Improving a nanobody against a PilT domain protein

The target is a PilT domain protein from Pseudomonadota.

Target sequence, possibly a single domain: MSGKYLVDTHILLWVLNADSRLSDHHRDIFLAGREVIISAVSVAEIAIKKSIGKVTLTGDVVDILRSNGIPILGINELHAARLEHLPLHHRDPFDRLLVAQAQIEGLTLVTADRQFSSYDVALV

Starting nanobody, numbered sequentially rather than by an antibody scheme: EVQLVESGGGVVQPGGSLRLSCAASGFTFSKGLLYWYRQAAGIERELIASIFLGNIKDYVDSVKGRFTISRDNSENTMYLQMNSLRAEDTGLYYCTARRRRRKSSGESEQYEYWGQGTLVTVSS

Computed backbone of the complex, before any changes:
Amino acid sequence: MSGKYLVDTHILLWVLNADSRLSDHHRDIFLAGREVIISAVSVAEIAIKKSIGKVTLTGDVVDILRSNGIPILGINELHAARLEHLPLHHRDPFDRLLVAQAQIEGLTLVTADRQFSSYDVALV
Amino acid sequence: EVQLVESGGGVVQPGGSLRLSCAASGFTFSKGLLYWYRQAAGIERELIASIFLGNIKDYVDSVKGRFTISRDNSENTMYLQMNSLRAEDTGLYYCTARRRRRKSSGESEQYEYWGQGTLVTVSS
Repeated sequence: MSGKYLVDTHILLWVLNADSRLSDHHRDIFLAGREVIISAVSVAEIAIKKSIGKVTLTGDVVDILRSNGIPILGINELHAARLEHLPLHHRDPFDRLLVAQAQIEGLTLVTADRQFSSYDVALV
Repeated sequence: EVQLVESGGGVVQPGGSLRLSCAASGFTFSKGLLYWYRQAAGIERELIASIFLGNIKDYVDSVKGRFTISRDNSENTMYLQMNSLRAEDTGLYYCTARRRRRKSSGESEQYEYWGQGTLVTVSS
């Protein structure tokens, strides 16, 4: 993984639901031929939220990502172990795993959540 | 104030191709979810193709590999390229546009607009 974007769960959901909170800058990351990566962490978060009625999506998210050539980044032991050394900024475990993955893999995290700026991670 | 106008339907032999167009006024296609639905006689409308923000696309299995959804943001027009047409593709094809808006109360509300449809007949 080099010079690529790891997209957070909310950005992905906003793309798939045409939510007006998605900025033009973030939308253009998907359009400009830039390499976008989705974490298996986000897939899990969406699956959980769908199972409890918190999210509605048209179609199956894994099928959509694969059909569009968007890689799904798995969680490995380096990602998981990194959690021990992340500063605690009162974030949910899904967000913490995304930060860990971005740090280990050298990815730029795409997010609208200003609280991610508390971590040592490249942001857009 | 929003209008969606489909065109490009017609009569075609099995194995043939058609290109449907949907032109919009009062709706900016680059900011919405765009869909094609079809309805055969005596059957409920079926979602067949979706294009999400970021040019992410999804198709029902029966049209995968044969149909391609696309949009031209400069012309505010959506297309459906239909190849390898079959008798079961016969029906009325509708363009649909959907977007979520955030109200001043903080709630999201979904707006959905439909065209009148264009008839596709695949005659054996």

All structures here are computer models, and all binding effects are predicted from them rather than measured.

Q: Trial 1 makes R100G, R102P, S105P and Q110L in the binder's CDR3 loop. R100 rests against target N17, R102 lies against the like-charged target R21, and S105 and Q110 have no steady partner. Is the target predicted to be bound less tightly afterward?

A: No, more tightly, and this design becomes the reference, on which later trials build until another beats it. G100 forms backbone-to-backbone hydrogen bonds with target N17, A18 and S20. P102 packs against target R21, which also bonds to the backbones of binder S104, P105 and E107. P105 bonds to target W14 too, while binder L110 and Y35 meet target N17 and T58, respectively. Less repulsion and a closer backbone fit probably help, though no single mutation can be credited.

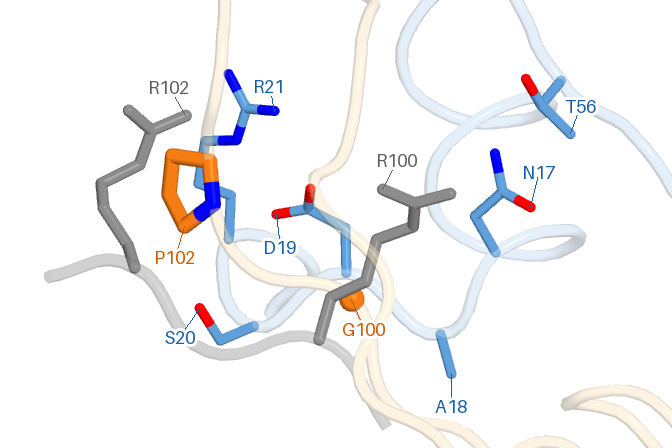
R100G and R102P near target N17 to R21, with old side chains gray, new ones orange and target residues blue. Dashes in these pictures mark polar contacts in a single prediction; the description keeps to bonds found in a majority of the models.

Q: Trial 2 makes F52V and G106M. In CDR2, F52 packs against target L16 and I64, while G106 in CDR3 grazes target H10, L13, W14 and V55. Does the pair help, hurt or leave predicted binding alone?

A: It hurts badly, leaving no reliable placement for the binder. Valine may be too short to span the two hydrophobic residues, but methionine could also be responsible.

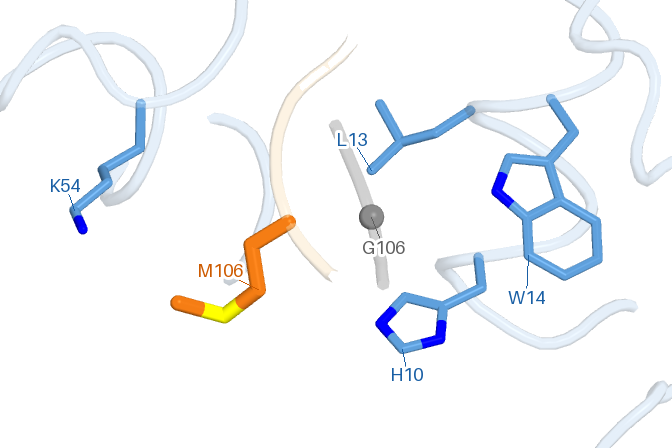
G106M overlaid on the reference pose, near target H10, L13, W14 and K54.

Q: Trial 3 makes K57S and E107Q. K57 bonds through its backbone to target N68. E107 does likewise to target R21 and lies against target K54. Would modelled binding differ from the reference?

A: Yes, it is predicted to be far weaker, with an uncertain pose. Backbone bonds need not depend on the side chain, so they explain little, though losing a negative charge beside target K54 may matter.

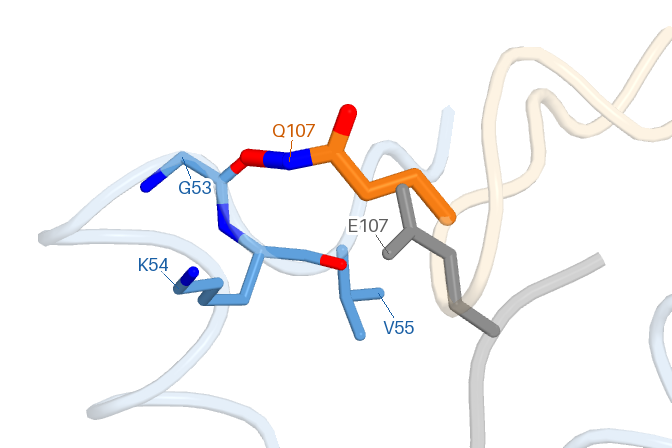
E107Q beside target G53, K54 and V55.

Q: Trial 4 makes G54Y and S108Y. G54 brushes target F30 and L31, while S108 touches target N17 and hydrogen-bonds to D19. Should we expect a looser hold?

A: Yes, a much looser one is predicted, and the model cannot settle the complex. Either site may lack room for a tyrosine ring.

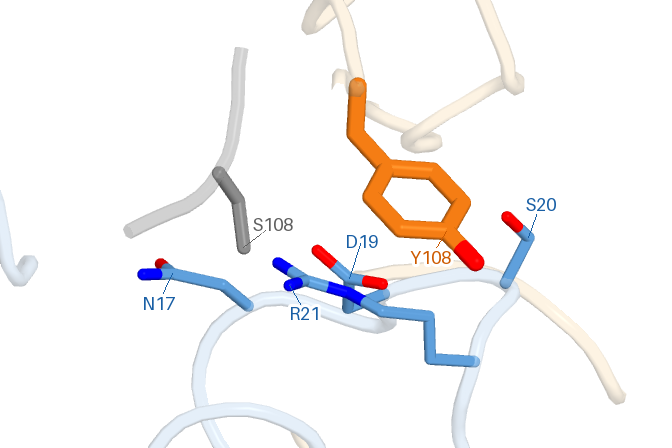
S108Y overlaid on the reference pose, near target N17, D19, S20 and R21.

Q: Trial 5 makes R98T and S108T in CDR3. R98 hydrogen-bonds to target T58, and S108 sits against target N17 and D19. How would you rate the pair: helpful, harmful or neutral?

A: Helpful in the prediction, and both mutations enter the reference. T108 keeps serine's contacts, including the bond to target D19, while T98 only skims target A18. Binder Y35 takes over hydrogen bonding to target T58, although G100 loses its bond to target N17. Threonine's branched side chain may steady the loop, but the two effects cannot be separated.

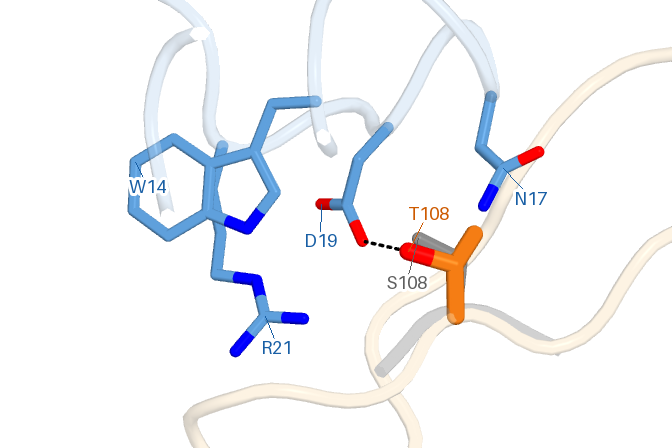
S108T among target W14, N17, D19 and R21.

Q: Trial 6 makes I56V and G100W. I56 in CDR2 nestles against target F30, N68 and I70, and G100 bonds to the target backbone at A18 and S20. Would predicted binding change?

A: Yes, it becomes far weaker, with no dependable pose. Tryptophan may obstruct the close backbone approach, and valine may underfill its patch.

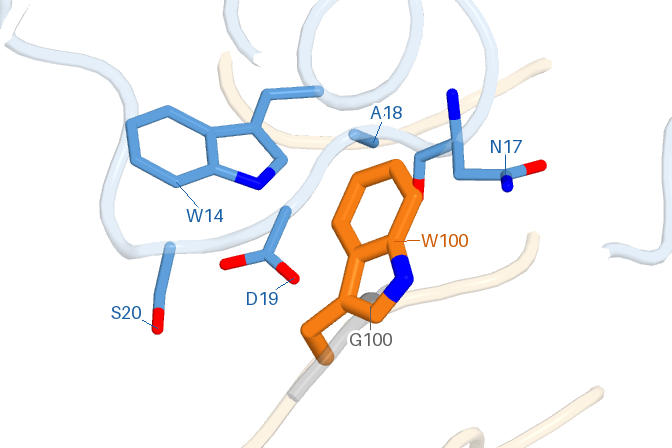
G100W overlaid on the reference pose, near target W14 and N17 to S20.

Q: Trial 7 makes F52W and S104E. F52 spans target L16 and I64, and the S104 backbone bonds to target R21. Will the modelled grip loosen?

A: Yes, greatly. W52 keeps only target I64, and E104 hardly reaches target R21. Binder Y35 loses target T58, and binder I56 loses target F30. Binder G106 gains a backbone bond with target T56, but binder K31 now meets the like-charged target R27. Such scattered changes suggest that the whole binder shifts, perhaps to accommodate the larger ring.

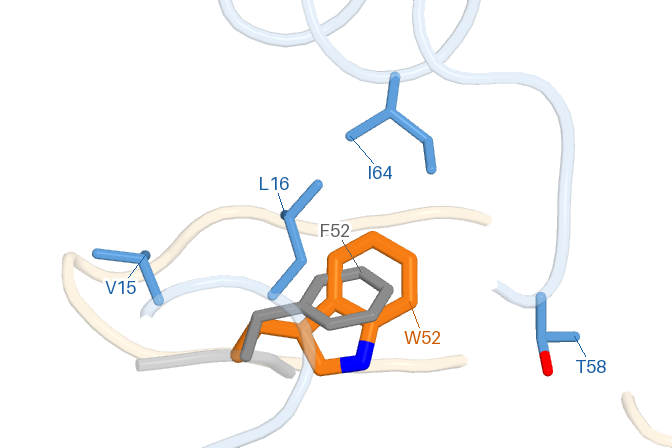
F52W beside target V15, L16, T58 and I64.

Q: Trial 8 makes L33F, L53F, N55R and R99N. L33 in CDR1 touches target L16, N17 and A18, and L53 in CDR2 touches target V15, A18 and L22. N55 grazes target L31 and N68, and R99 grazes target A18. Is the predicted effect helpful, harmful or neutral?

A: Very harmful, and no trustworthy arrangement emerges. Two new rings may crowd the surface around target A18, though any of the four mutations could contribute.

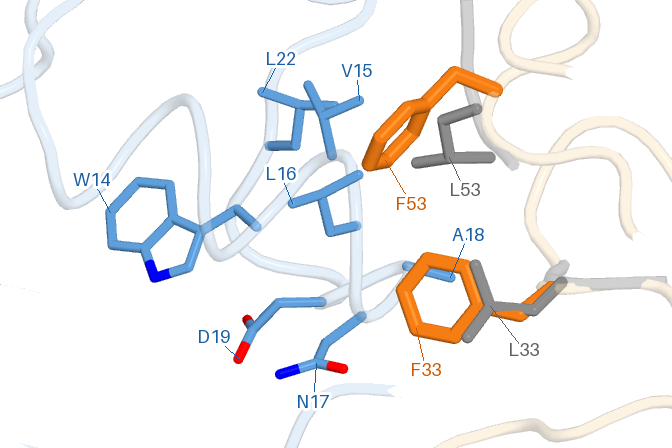
L53F and L33F overlaid on the reference pose, near target W14 to D19 and L22.

Q: Trial 9 makes G100R and P102G. G100 pairs with the backbone of target A18 and S20, and P102 leans on target R21. Would the binder be expected to hold on any differently?

A: Yes, far more weakly in the model. R100 and G102 make only glancing contacts, binder S104 loses its bond to target R21, and binder Y35 leaves target T58. Glycine permits unusual backbone angles and proline restricts motion, so the loop may need each in its place.

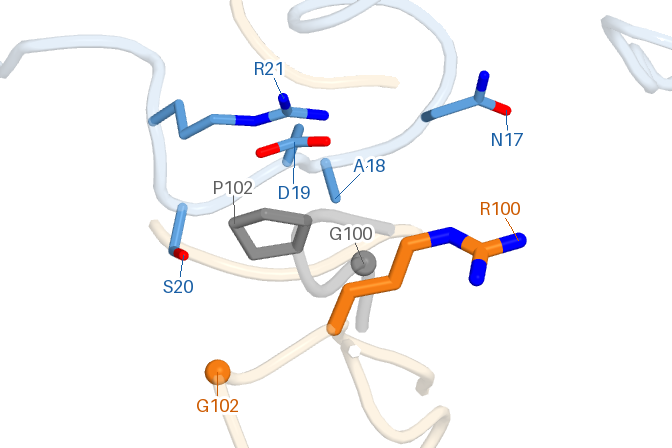
G100R and P102G beside target N17 to R21.

Q: Trial 10 makes G100R and T108S, restoring two starting residues. G100 bonds to target A18 and S20, while T108 touches target N17 and bonds to D19. Will predicted binding be less tight?

A: Yes, much less, and the pose is unresolved. Serine made the same contacts as threonine in an earlier reference, so arginine is the likelier cause.

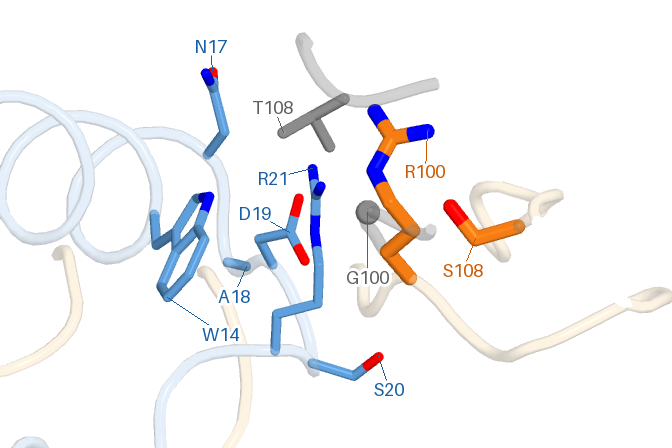
G100R and T108S near target W14 and N17 to R21.

Q: Trial 11 makes G100R and P105Y. Both old residues bond through their backbones, G100 to target A18 and S20 and P105 to target R21. Does this help, hurt or do neither?

A: It hurts predicted binding severely. R100 retains only the bond to target S20, and Y105 finds no stable partner. Binder Y35 loses target T58, and binder S104 loses its bond to target R21. Replacing glycine and proline probably distorts the loop again.

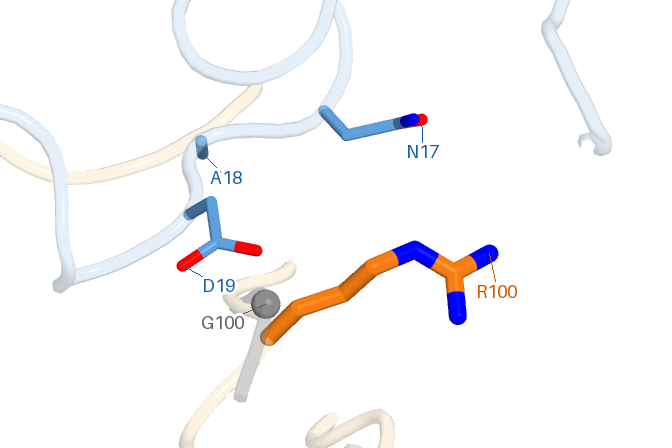
G100R beside target N17, A18 and D19.

Q: Trial 12 makes F52Q and K103G. F52 covers target L16 and I64, while K103 in CDR3 just brushes target R21. Would computed binding differ from the reference?

A: Yes, it is far weaker. Q52 reaches target L16 but not I64, and G103 remains marginal. Binder L33 comes off target L16, and binder Y35 and S104 lose their hydrogen bonds to the target. Polar glutamine seems a poor substitute for a ring on this hydrophobic patch, though glycine may also loosen CDR3.

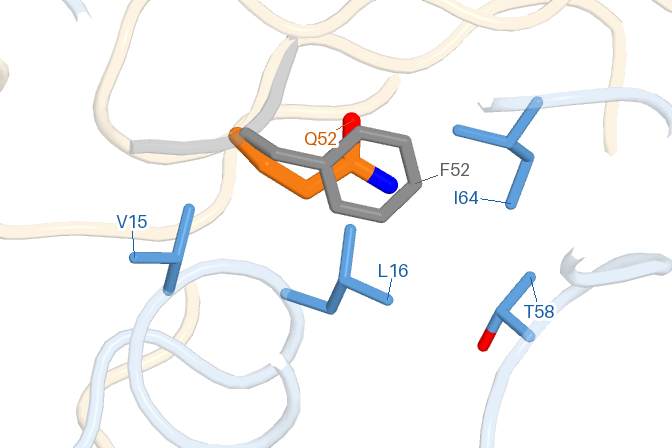
F52Q beside target V15, L16, T58 and I64.

Q: Trial 13 makes F52V and G100K, replacing the ring on target L16 and I64 and the glycine bonded to target A18 and S20. Is a weaker hold predicted?

A: Yes, much weaker, with no convincing pose to inspect. This fits the suspected preferences for phenylalanine and glycine without isolating either.

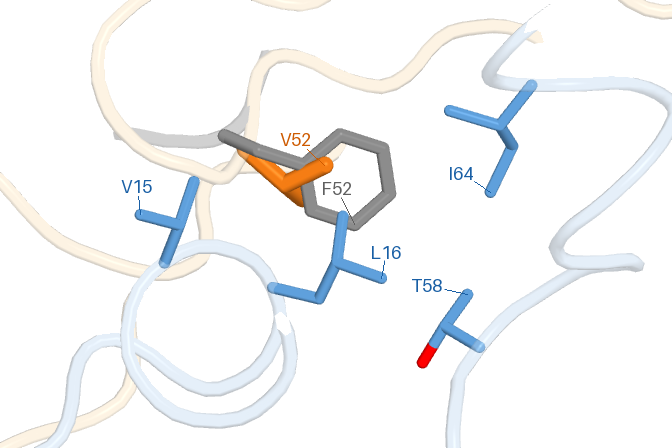
F52V overlaid on the reference pose, near target V15, L16, T58 and I64.

Q: Trial 14 makes F52M, R101P, P102S and T108S. F52 contacts target L16 and I64, R101 skims target D19 and S20, P102 meets target R21, and T108 engages target N17 and D19. Is the set helpful, harmful or neutral?

A: Very harmful to predicted binding. P101 gains packing on target D19 and a backbone bond to S20, but M52 holds only target L16, S102 merely grazes target S20, and S108 has no lasting contact. Binder L33 and Y35 also lose target L16 and T58, respectively. One local gain apparently cannot offset losses across all three loops.

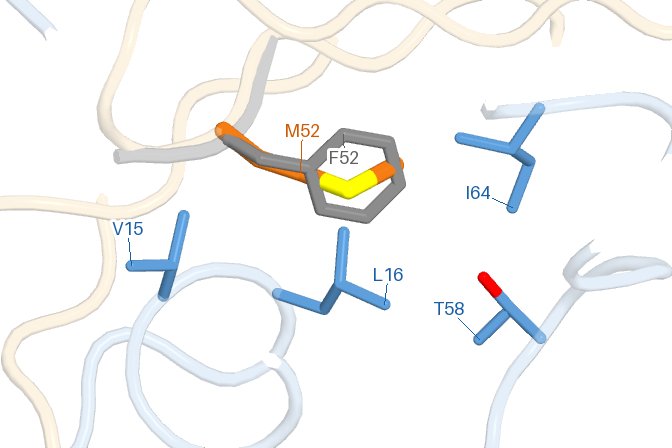
F52M beside target V15, L16, T58 and I64.

Q: Trial 15 makes L33T and I56L. L33 lies against target L16, N17 and A18, and I56 against target F30, N68 and I70. Would the modelled binder hold the target any differently?

A: Yes, it is predicted to bind more strongly, and both mutations join the reference. T33 hydrogen-bonds to the backbone of target L16, and L56 keeps all three partners. Binder D58 gains a bond to target S67, G100 regains its bond to target N17, and L110 reaches target T56, although Y35 loses its bond to target T58. A small hydroxyl-bearing residue may suit the exposed target backbone, or leucine may seat CDR2 better.

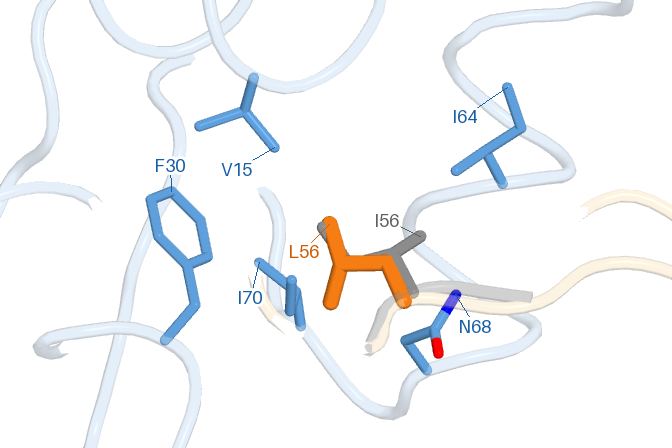
I56L among target V15, F30, I64, N68 and I70.

Q: Trial 16 makes L56S and K57Y. L56 sits on target F30, N68 and I70, and the K57 backbone bonds to target N68. Will the target be held less tightly in the model?

A: Yes, far less, and the binder's position becomes uncertain. Small, polar serine probably leaves uncovered a patch that both leucine and isoleucine fill, though tyrosine may share the blame.

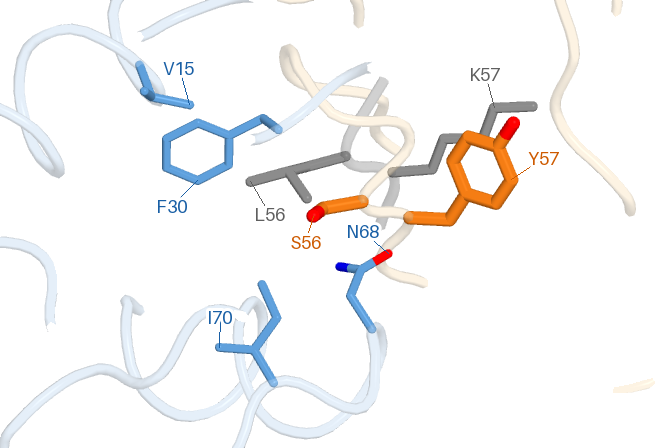
L56S and K57Y near target V15, F30, N68 and I70.

Q: Trial 17 makes K31F and T33Y in CDR1. K31 lightly touches target A18, and T33 bonds to the backbone of target L16. Does the pair help, hurt or make no predicted difference?

A: It hurts greatly, and no clear pose results. Position 33 accepts leucine and threonine, but both designs with a ring there fare poorly, which hints at limited space without clearing K31F.

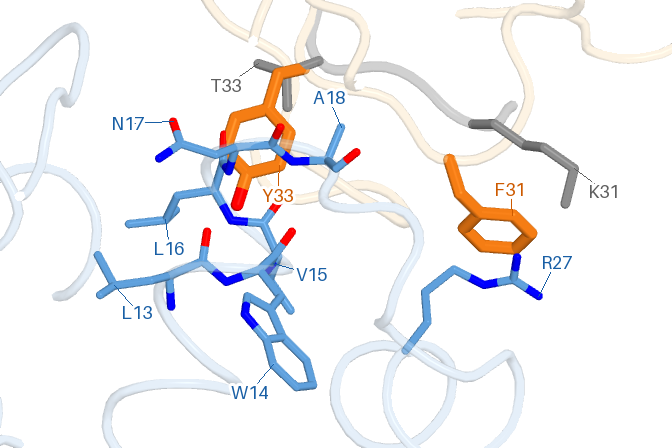
T33Y and K31F overlaid on the reference pose, near target L13 to A18 and R27.

Q: Trial 18 makes L53R and G106S. L53 packs against target V15, A18 and L22, while G106 grazes target H10 and K54. Would predicted binding differ from the reference?

A: No, it is essentially the same, and the reference stays. R53 keeps target A18 and L22, loses V15, and forms a salt bridge with target D24 while lying against the like-charged target R27. S106 remains peripheral. The gains and costs plausibly cancel.

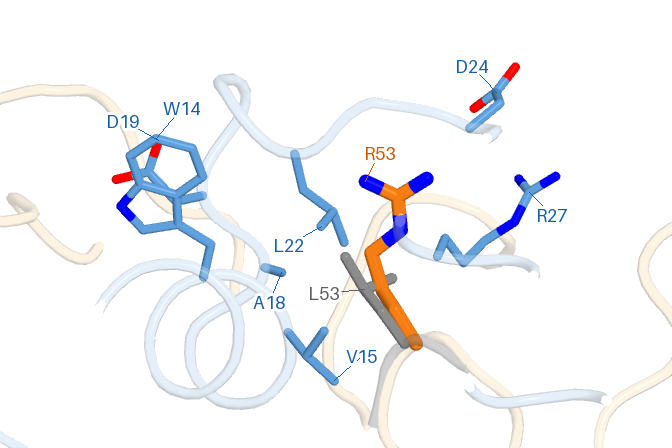
L53R near target V15, A18, L22, D24 and R27.

The best design is the one from trial 15, predicted to bind far better than the start. It carries L33T, I56L, R98T, R100G, R102P, S105P, S108T and Q110L.

Final sequence: EVQLVESGGGVVQPGGSLRLSCAASGFTFSKGTLYWYRQAAGIERELIASIFLGNLKDYVDSVKGRFTISRDNSENTMYLQMNSLRAEDTGLYYCTATRGRPKSPGETELYEYWGQGTLVTVSS

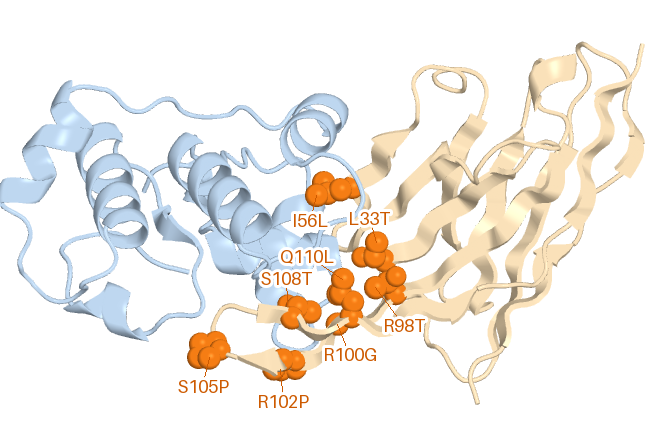
The final complex, with the target pale blue, the binder pale orange and side chains that differ from the start as orange spheres.

Because every trial combines mutations, the preferences of single positions remain inferences. In CDR2, the predictions favor well-fitted hydrophobic side chains: F52 across target L16 and I64, and L56 on target F30, N68 and I70. Binder L53 covers target V15, A18 and L22, though arginine appears tolerated there. Hydrogen bonds from the binder's K57 backbone to target N68, and from binder D58 to target S67, border this patch. In CDR1, they favor a small polar T33 bonding to the target L16 backbone, with Y35 resting on target T58.

In CDR3, the predictions favor a loop that binds largely through its backbone. G100 lies along target N17, A18 and S20, prolines at 102 and 105 sit in the stretch that holds target R21, T108 offers a hydroxyl to target D19, and L110 packs against target N17 and T56. They disfavor large side chains at binder position 100, aromatic rings at 33 or 108, replacing F52, shrinking residue 56, and probably a positive charge at 102 beside target R21.